# Tuning a minibinder against a MaoC family dehydratase domain

The target, a MaoC family dehydratase N-terminal domain-containing protein from a Deltaproteobacteria bacterium: MQDLVKGSRFEPLVKPAITREQLELYAEASGDKNPIHLDDDVAKKTGLPGVIAHGMLTMAFFGEFLHQALAAQGSGRVEELSCRFKAMAFPGDVITINGHVRTVDSTYVECDLEARNQKGDLTAIGHATLSVLTLT

The starting design, a 67-residue minibinder: MFVRLRFEPDPDNPDNIRVSADSDEDVSPDAMIAVIRAVYAPGWEPDYRPEVLRDEDGKPVIILKPR

Here is the predicted structure of the unmutated complex.
Amino acid sequence: MQDLVKGSRFEPLVKPAITREQLELYAEASGDKNPIHLDDDVAKKTGLPGVIAHGMLTMAFFGEFLHQALAAQGSGRVEELSCRFKAMAFPGDVITINGHVRTVDSTYVECDLEARNQKGDLTAIGHATLSVLTLT
Amino acid sequence: MFVRLRFEPDPDNPDNIRVSADSDEDVSPDAMIAVIRAVYAPGWEPDYRPEVLRDEDGKPVIILKPR
Repeated sequence: MQDLVKGSRFEPLVKPAITREQLELYAEASGDKNPIHLDDDVAKKTGLPGVIAHGMLTMAFFGEFLHQALAAQGSGRVEELSCRFKAMAFPGDVITINGHVRTVDSTYVECDLEARNQKGDLTAIGHATLSVLTLT
Repeated sequence: MFVRLRFEPDPDNPDNIRVSADSDEDVSPDAMIAVIRAVYAPGWEPDYRPEVLRDEDGKPVIILKPR
């Protein structure tokens, strides 16, 4: 089990390219069926090049990243996860999640997270508090 | 848009996990559940069942109950 200290970086999560099918499944699962996520014609009428991914989908990517990080750590749980959306994501985008430890206080670890597309554009920022009960 | 989820022991039953949200726009319970599934994947669904409640302000609260 690796010790987490200020500045430690987690393994990145590179998601497969976002697909229209993924957006359809997410709309059904989340109940957010706003047509800007599903219908290119509606999205284009609002000035977009086509449909856009749901913002909360990126928050789910942060969730998956934290699962991966805690699995690699061998223990722990998420106490808090926050997400602030910065830019839209589109079908075809490859979103990479990165994170690093900002602070460690006893068994609590605070992390900064970011989501970037394949061009390096920041699409979201996040913060997480983890409880890692087996910290040294 | 800003969303924050808090995961804590359910004070009514410590075997449960209580998940609450703080956000500047409404967040649906199903969107919360999608994030929760991502945090606990792949094993969360066999171990927990979600129950949707509302707090005093009408905001969704998800209670994750062990199966």

The site had two parts. The binder's first strand, Met1 to Phe7, paired through backbone hydrogen bonds with the target strand running from Val78 to Phe85. Alongside it, the binder's first helix lay against target helices bearing Tyr26, Ser30, Met56, Met59, Ala60, Gly63, Glu64 and His67. All structures and changes in binding described here came from computation, and none was measured. Each candidate was built on the running best and compared with it.

## 1. Y40F

Binder Tyr40, in the first helix, only grazed target His67. Changing it to phenylalanine left predicted affinity essentially unchanged, and the starting design stayed. The new ring made the same glancing contact, so the hydroxyl probably contributed little.

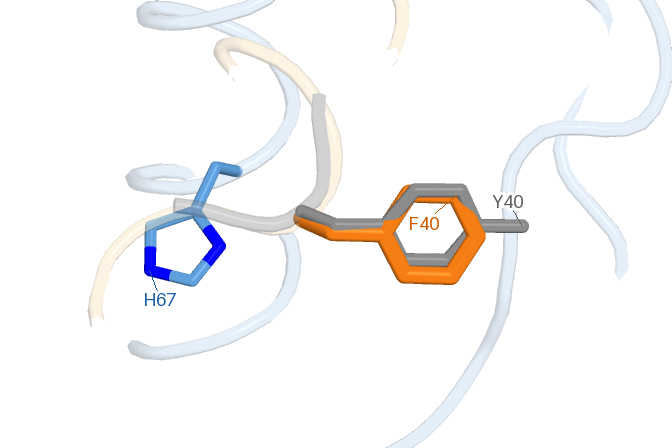
Y40F beside target His67, with the old side chain gray, the new one orange and target residues blue, as in all the close-ups. Dashes in these pictures mark polar contacts in a single prediction; a bond that most other predictions lack is treated as absent in the text.

## 2. R6G, F7H and A34S

In the binder strand, Arg6 formed a salt bridge with target Glu80, while Phe7 packed on Val78 and Glu79. Helical Ala34 touched target Tyr26. The candidate ranked worse. Gly6 scarcely reached the target, and Ser34 leaned on Ser30 instead. His7 hydrogen-bonded to Glu79 but lost the backbone pairing and the Val78 contact, suggesting that this end of the strand had loosened.

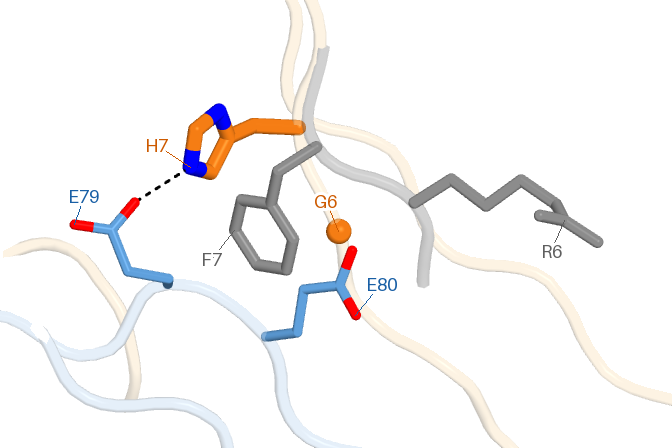
F7H and R6G near target Glu79 and Glu80, with the old binder laid onto the new pose.

## 3. A31V

Ala31, early in the binder helix, rested against target Met56. With valine there, predicted affinity decreased. Val31 touched the same methionine and found no new partner, so the contacts offered no clear explanation.

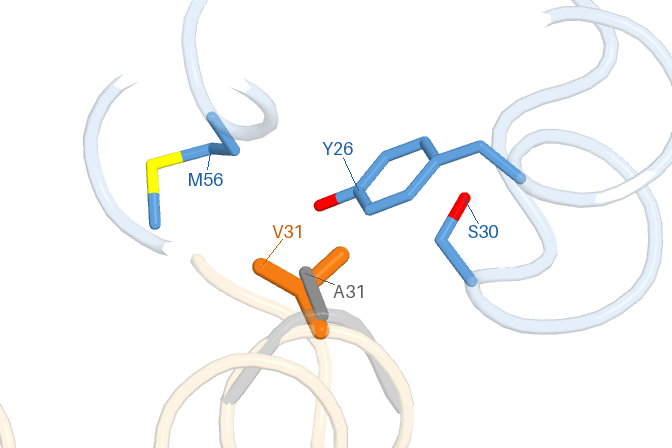
A31V among target Tyr26, Ser30 and Met56.

## 4. F2H, F7Q and D30N

Binder Phe2 lay across target Ser82 and Arg84, Phe7 covered Val78 and Glu79, and helical Asp30 touched Ser30. Together these replacements were predicted to be severely damaging. His2 retained only Arg84, Gln7 kept its backbone bond but no packing, and Asn30 still met Ser30. Losing both phenyl rings plausibly left too little surface buried along the strand.

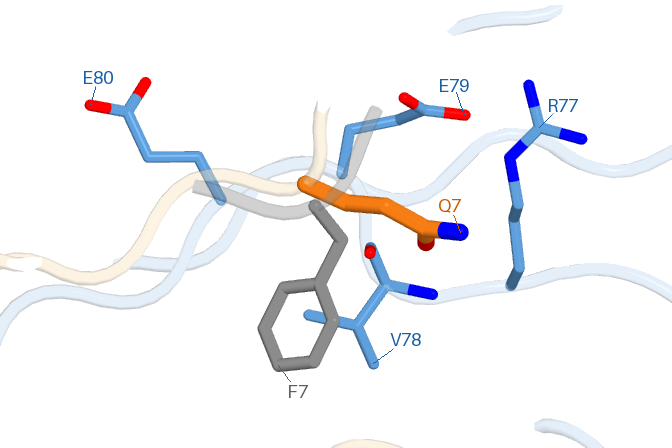
F7Q beside target Arg77, Val78, Glu79 and Glu80.

## 5. L5V, R6N and V39E

Binder Leu5 packed on target Met59, Arg6 paired with Glu80, and helical Val39 sat against Gly63 and Val78. This candidate was far inferior by the score. Val5 preserved the Met59 contact and the backbone bond to Leu81, but Asn6 lost the salt bridge and Glu39 had no stable partner. A charge in the nonpolar niche at position 39 was a likely cost, though it was not tested alone.

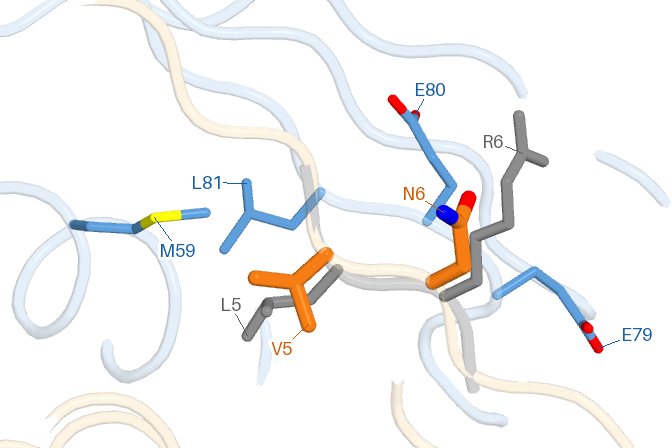
L5V and R6N with target Met59, Glu79, Glu80 and Leu81.

## 6. M1I, R6I and A38M

Binder Met1 touched target Met56 and Phe85, Arg6 reached Glu80, and helical Ala38 fitted against Ala60, Gly63 and Glu64. Predicted affinity decreased with the three replacements. Ile1 held Phe85 but lost Met56, Ile6 merely brushed Glu79, and Met38 added bulk without adding partners. Either the lost strand contacts or crowding between the helices could have been responsible.

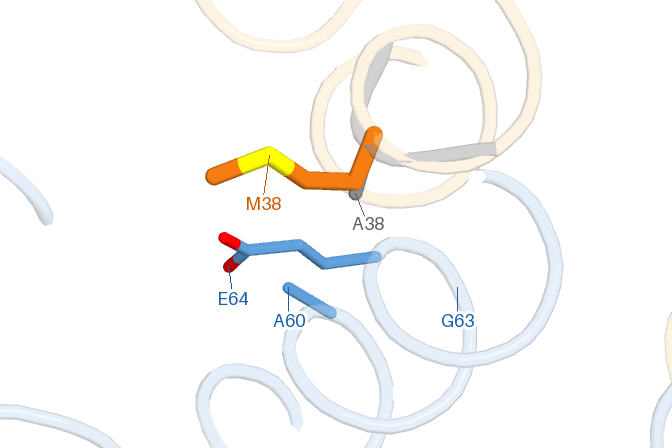
A38M facing target Ala60, Gly63 and Glu64.

## 7. F2S, L5K and Y40L

Here the binder's Phe2, over target Ser82 and Arg84, changed along with Leu5, on Met59, and Tyr40, at the fringe near His67. The result ranked far worse and could not be placed reliably on the target. With no trustworthy contacts to inspect, I could only suspect the lysine charge next to Met59, perhaps compounded by the missing ring at position 2.

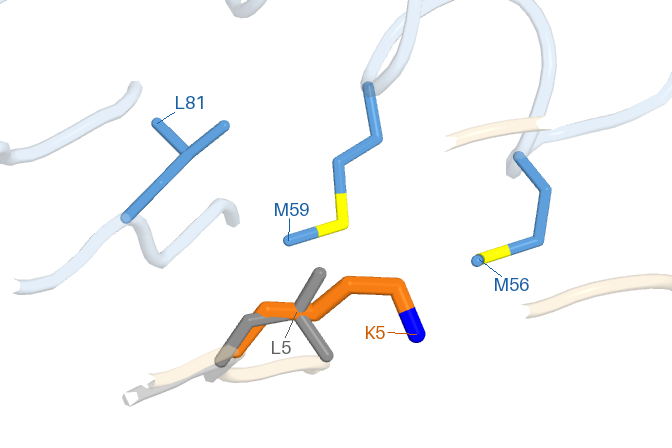
L5K with target Met56, Met59 and Leu81.

## 8. R4K, R6V and P42A

Binder Arg4 lay on target Glu80 and Ser82, Arg6 made the salt bridge to Glu80, and Pro42, in the loop after the helix, touched His67. The set was predicted to be tolerated, without displacing the running best. Lys4 kept Ser82, Val6 packed on Glu80, and Ala42 lost steady contact. The salt bridge thus looked dispensable, as exposed ion pairs often are, and its loss was unlikely to explain the earlier declines alone.

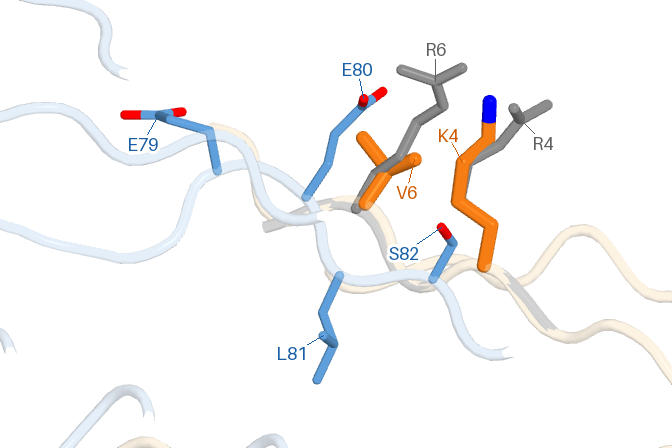
R4K and R6V along target Glu79, Glu80, Leu81 and Ser82.

## 9. A34T

Ala34, in the binder helix, had target Tyr26 as its only packing partner. Predicted affinity increased with threonine, and this candidate became the running best. Thr34 hydrogen-bonded to Tyr26 and packed on Tyr26, Ala29 and Ser30. Its hydroxyl and methyl together seemed to suit this partly polar recess. Serine in candidate 2 had made no such bond, although other replacements clouded that comparison.

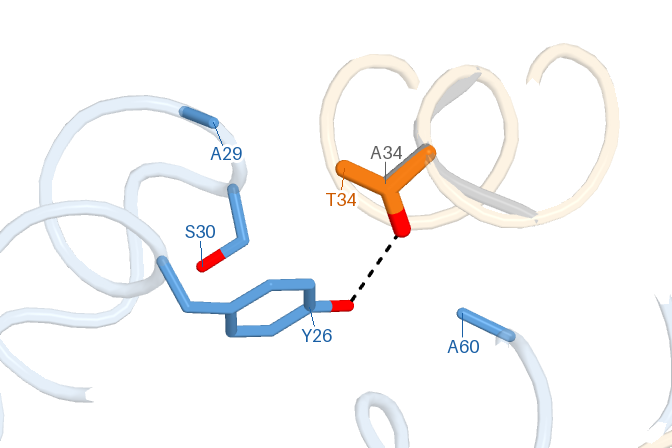
A34T among target Tyr26, Ala29, Ser30 and Ala60.

## 10. A38G, A41G and W44L

Binder Ala38 faced target Ala60, Gly63 and Glu64. In the following loop, Ala41 made a backbone hydrogen bond to His67, while Trp44 had no consistent target contact. The combination was superior by the score, and all three replacements were carried forward with Thr34.

Gly38 only skimmed its old partners and His67, Gly41 just brushed His67, and Leu44 remained away from the target. Added contacts therefore did not explain the gain. Smaller residues may have eased the fit of the helix end and loop, but no single replacement could be credited.

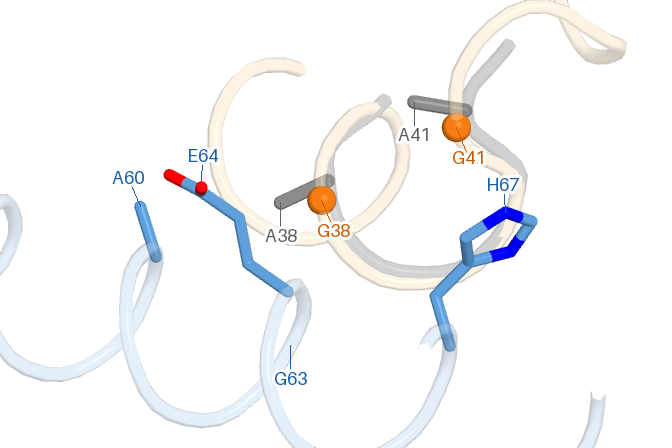
A38G and A41G opposite target Ala60, Gly63, Glu64 and His67.

## 11. R6Y

In the new running best, binder Arg6 packed on target Glu80 without a salt bridge. Tyrosine ranked about level and was not kept. Tyr6 also lay on Glu80, and binder Arg4 now formed a salt bridge to that glutamate, again suggesting that position 6 need not be charged.

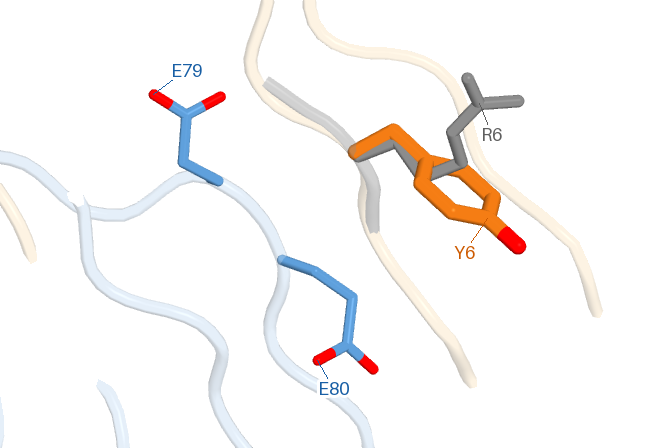
R6Y beside target Glu79 and Glu80.

## 12. A31T

Binder Ala31 still rested on target Met56. Threonine was predicted to be tolerated, and the running best stood. Thr31 kept Met56 and hydrogen-bonded to the backbone of target Ser30, while binder Val27 lost Met56 and Val35 lost Ala60. The new bond may have offset a slightly awkward fit, something the similarly shaped valine could not have done in the earlier background.

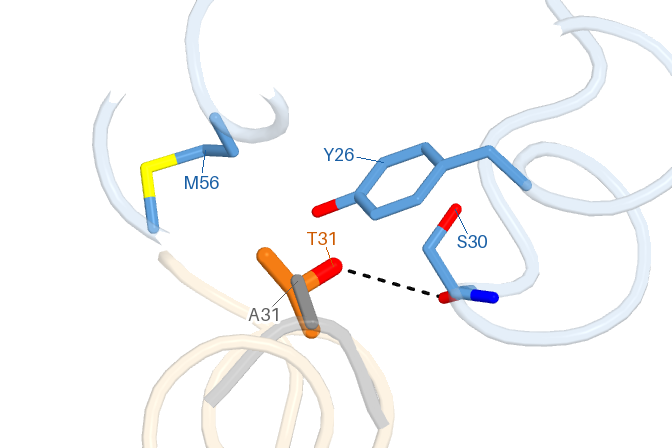
A31T among target Tyr26, Ser30 and Met56.

## 13. G41L

Gly41, in the binder loop, made only faint contact with target His67. The leucine candidate ranked worse, even though Leu41 packed on the histidine. The loop may have preferred glycine's backbone freedom or small size to the extra contact.

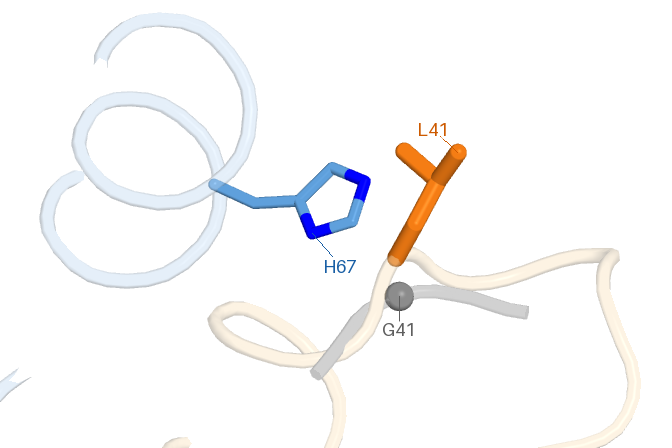
G41L next to target His67.

## 14. F7Y, S28D and V39P

Binder Phe7 covered target Val78 and Glu79, and loop residue Ser28 hydrogen-bonded to the Ser30 backbone. Val39 packed on Gly63 and Val78, with a backbone bond to His67. Predicted affinity decreased for this trio. Tyr7 kept its partners and Asp28 lost the hydrogen bond. Pro39 turned up against target Tyr26, Ala60 and Phe61, and binder Val3 left Met56. Proline lacks the amide hydrogen a helix needs, and probably drove the rearrangement.

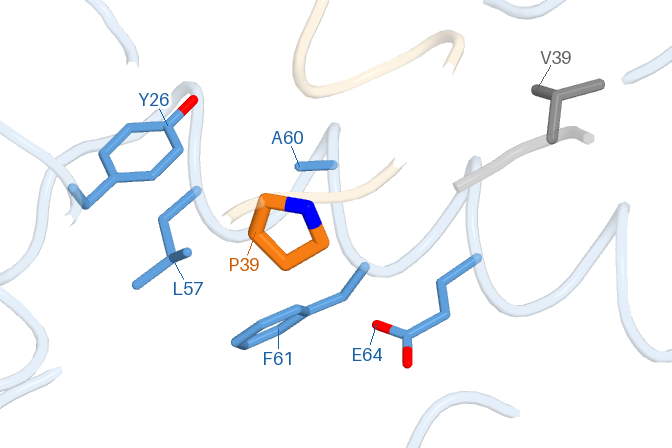
V39P with target Tyr26, Leu57, Ala60, Phe61 and Glu64, with the old binder laid onto the new pose.

## 15. V3E, R4E and F7S

All three positions lay in the binder strand: Val3 on target Met56 and Met59, Arg4 on Glu80 and Ser82, and Phe7 on Val78 and Glu79. The replacements were predicted to be highly damaging, and no dependable binding arrangement emerged. In the earlier geometry, Glu3 would have pressed a charge against the methionines, Glu4 might have repelled Glu80, and Ser7 would have uncovered Val78.

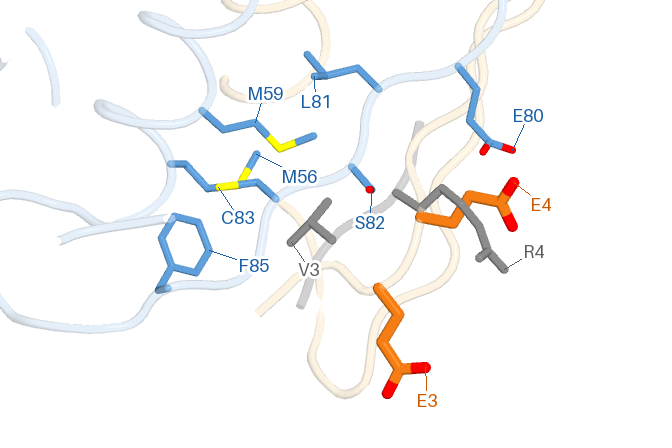
V3E and R4E near target Met56, Met59, Glu80, Leu81, Ser82, Cys83 and Phe85, with the variant laid onto the earlier design's pose.

## 16. F2L, F7Y and D30N

Binder Phe2 spanned target Ser82 and Arg84, Phe7 lay on Val78 and Glu79, and Asp30 met Ser30. The candidate was inferior by the score. Leu2 touched only Arg84, whereas Tyr7 and Asn30 kept their contacts and binder Arg4 gained a salt bridge to Glu80. Reduced coverage at position 2 was the visible loss, but the other replacements could not be excluded.

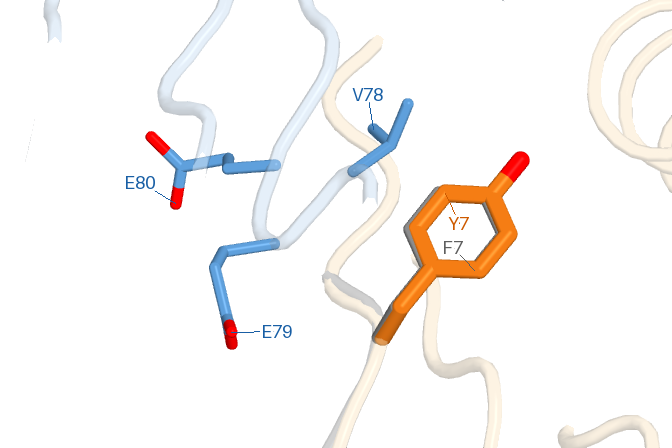
F7Y against target Val78, Glu79 and Glu80.

## 17. S28P

Ser28, just ahead of the binder helix, hydrogen-bonded to the backbone of target Ser30. Predicted affinity held steady with proline, which was not adopted. Pro28 hardly touched Ser30, but binder Ala31 gained a backbone bond to it, possibly compensating.

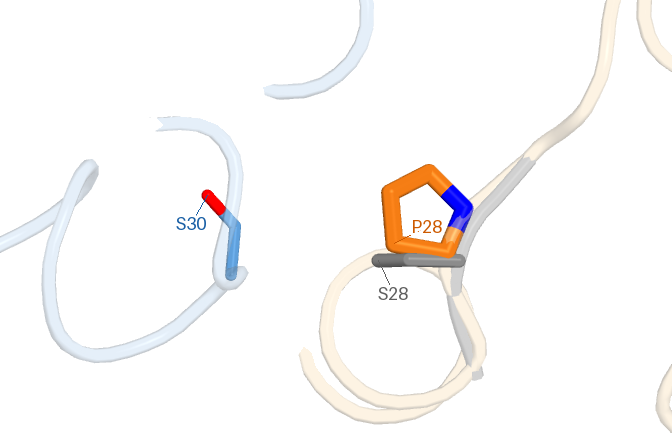
S28P beside target Ser30.

## 18. R4A

Binder Arg4 stretched over target Glu80 and Ser82. Trimming it to alanine gave a similar rank, leaving the running best in place. Ala4 touched only Ser82, so the long charged side chain apparently added little.

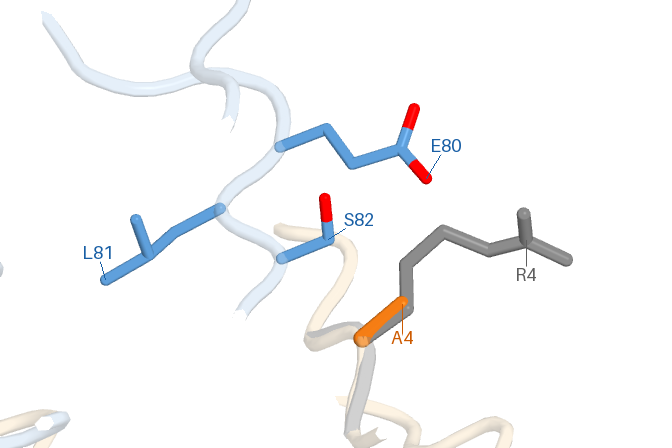
R4A opposite target Glu80, Leu81 and Ser82.

## 19. V3T, F7Y and P42E

Binder Val3 packed on target Met56 and Met59, Phe7 lay on Val78 and Glu79, and Pro42 was now only lightly touching His67. This candidate ranked worse. Thr3 and Tyr7 preserved their packing and backbone bonds, while Glu42 made no lasting contact. A hydroxyl beside the methionines may have been costly, but F7Y, shared with two other inferior candidates, was also suspect.

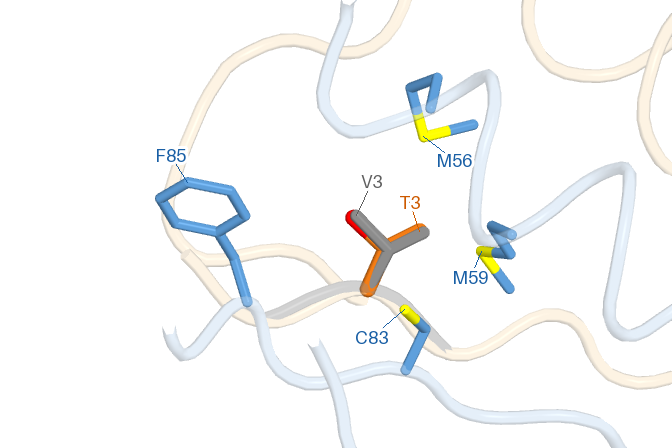
V3T with target Met56, Met59, Cys83 and Phe85.

## The final design and the target's preferences

The best design overall was candidate 10, carrying A34T, A38G, A41G and W44L. It ranked far better than the start, and its interface was predicted with confidence.

Its sequence: MFVRLRFEPDPDNPDNIRVSADSDEDVSPDAMITVIRGVYGPGLEPDYRPEVLRDEDGKPVIILKPR

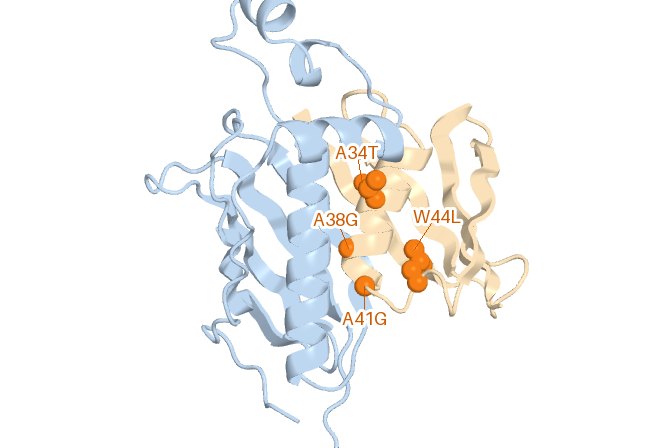
The final complex, with the target pale blue, the binder pale orange and side chains that differ from the start shown as orange spheres.

The predictions favored a binder strand whose positions 1, 3, 5 and 7 paired with the backbone of target Phe85, Cys83, Leu81 and Glu79. They favored nonpolar side chains over target Met56 and Met59, supplied by binder Met1, Val3 and Leu5, and phenylalanine at positions 2 and 7. Every candidate altering one of these five ranked worse, although always alongside other replacements. Positions 4 and 6 were more forgiving, and a salt bridge to target Glu80 appeared optional.

In the binder helix, the clearest preference was threonine at 34, bonding to target Tyr26. Position 31 accepted alanine or threonine, while Val35 and Val39 provided nonpolar packing. Small residues were favored at 41 and, less certainly, at 38, where the helix passed target Gly63.

The predictions argued against valine at 31 and leucine at 41, each tested alone. Combined replacements also warned against charge at 3, 5 or 39, and against proline at 39.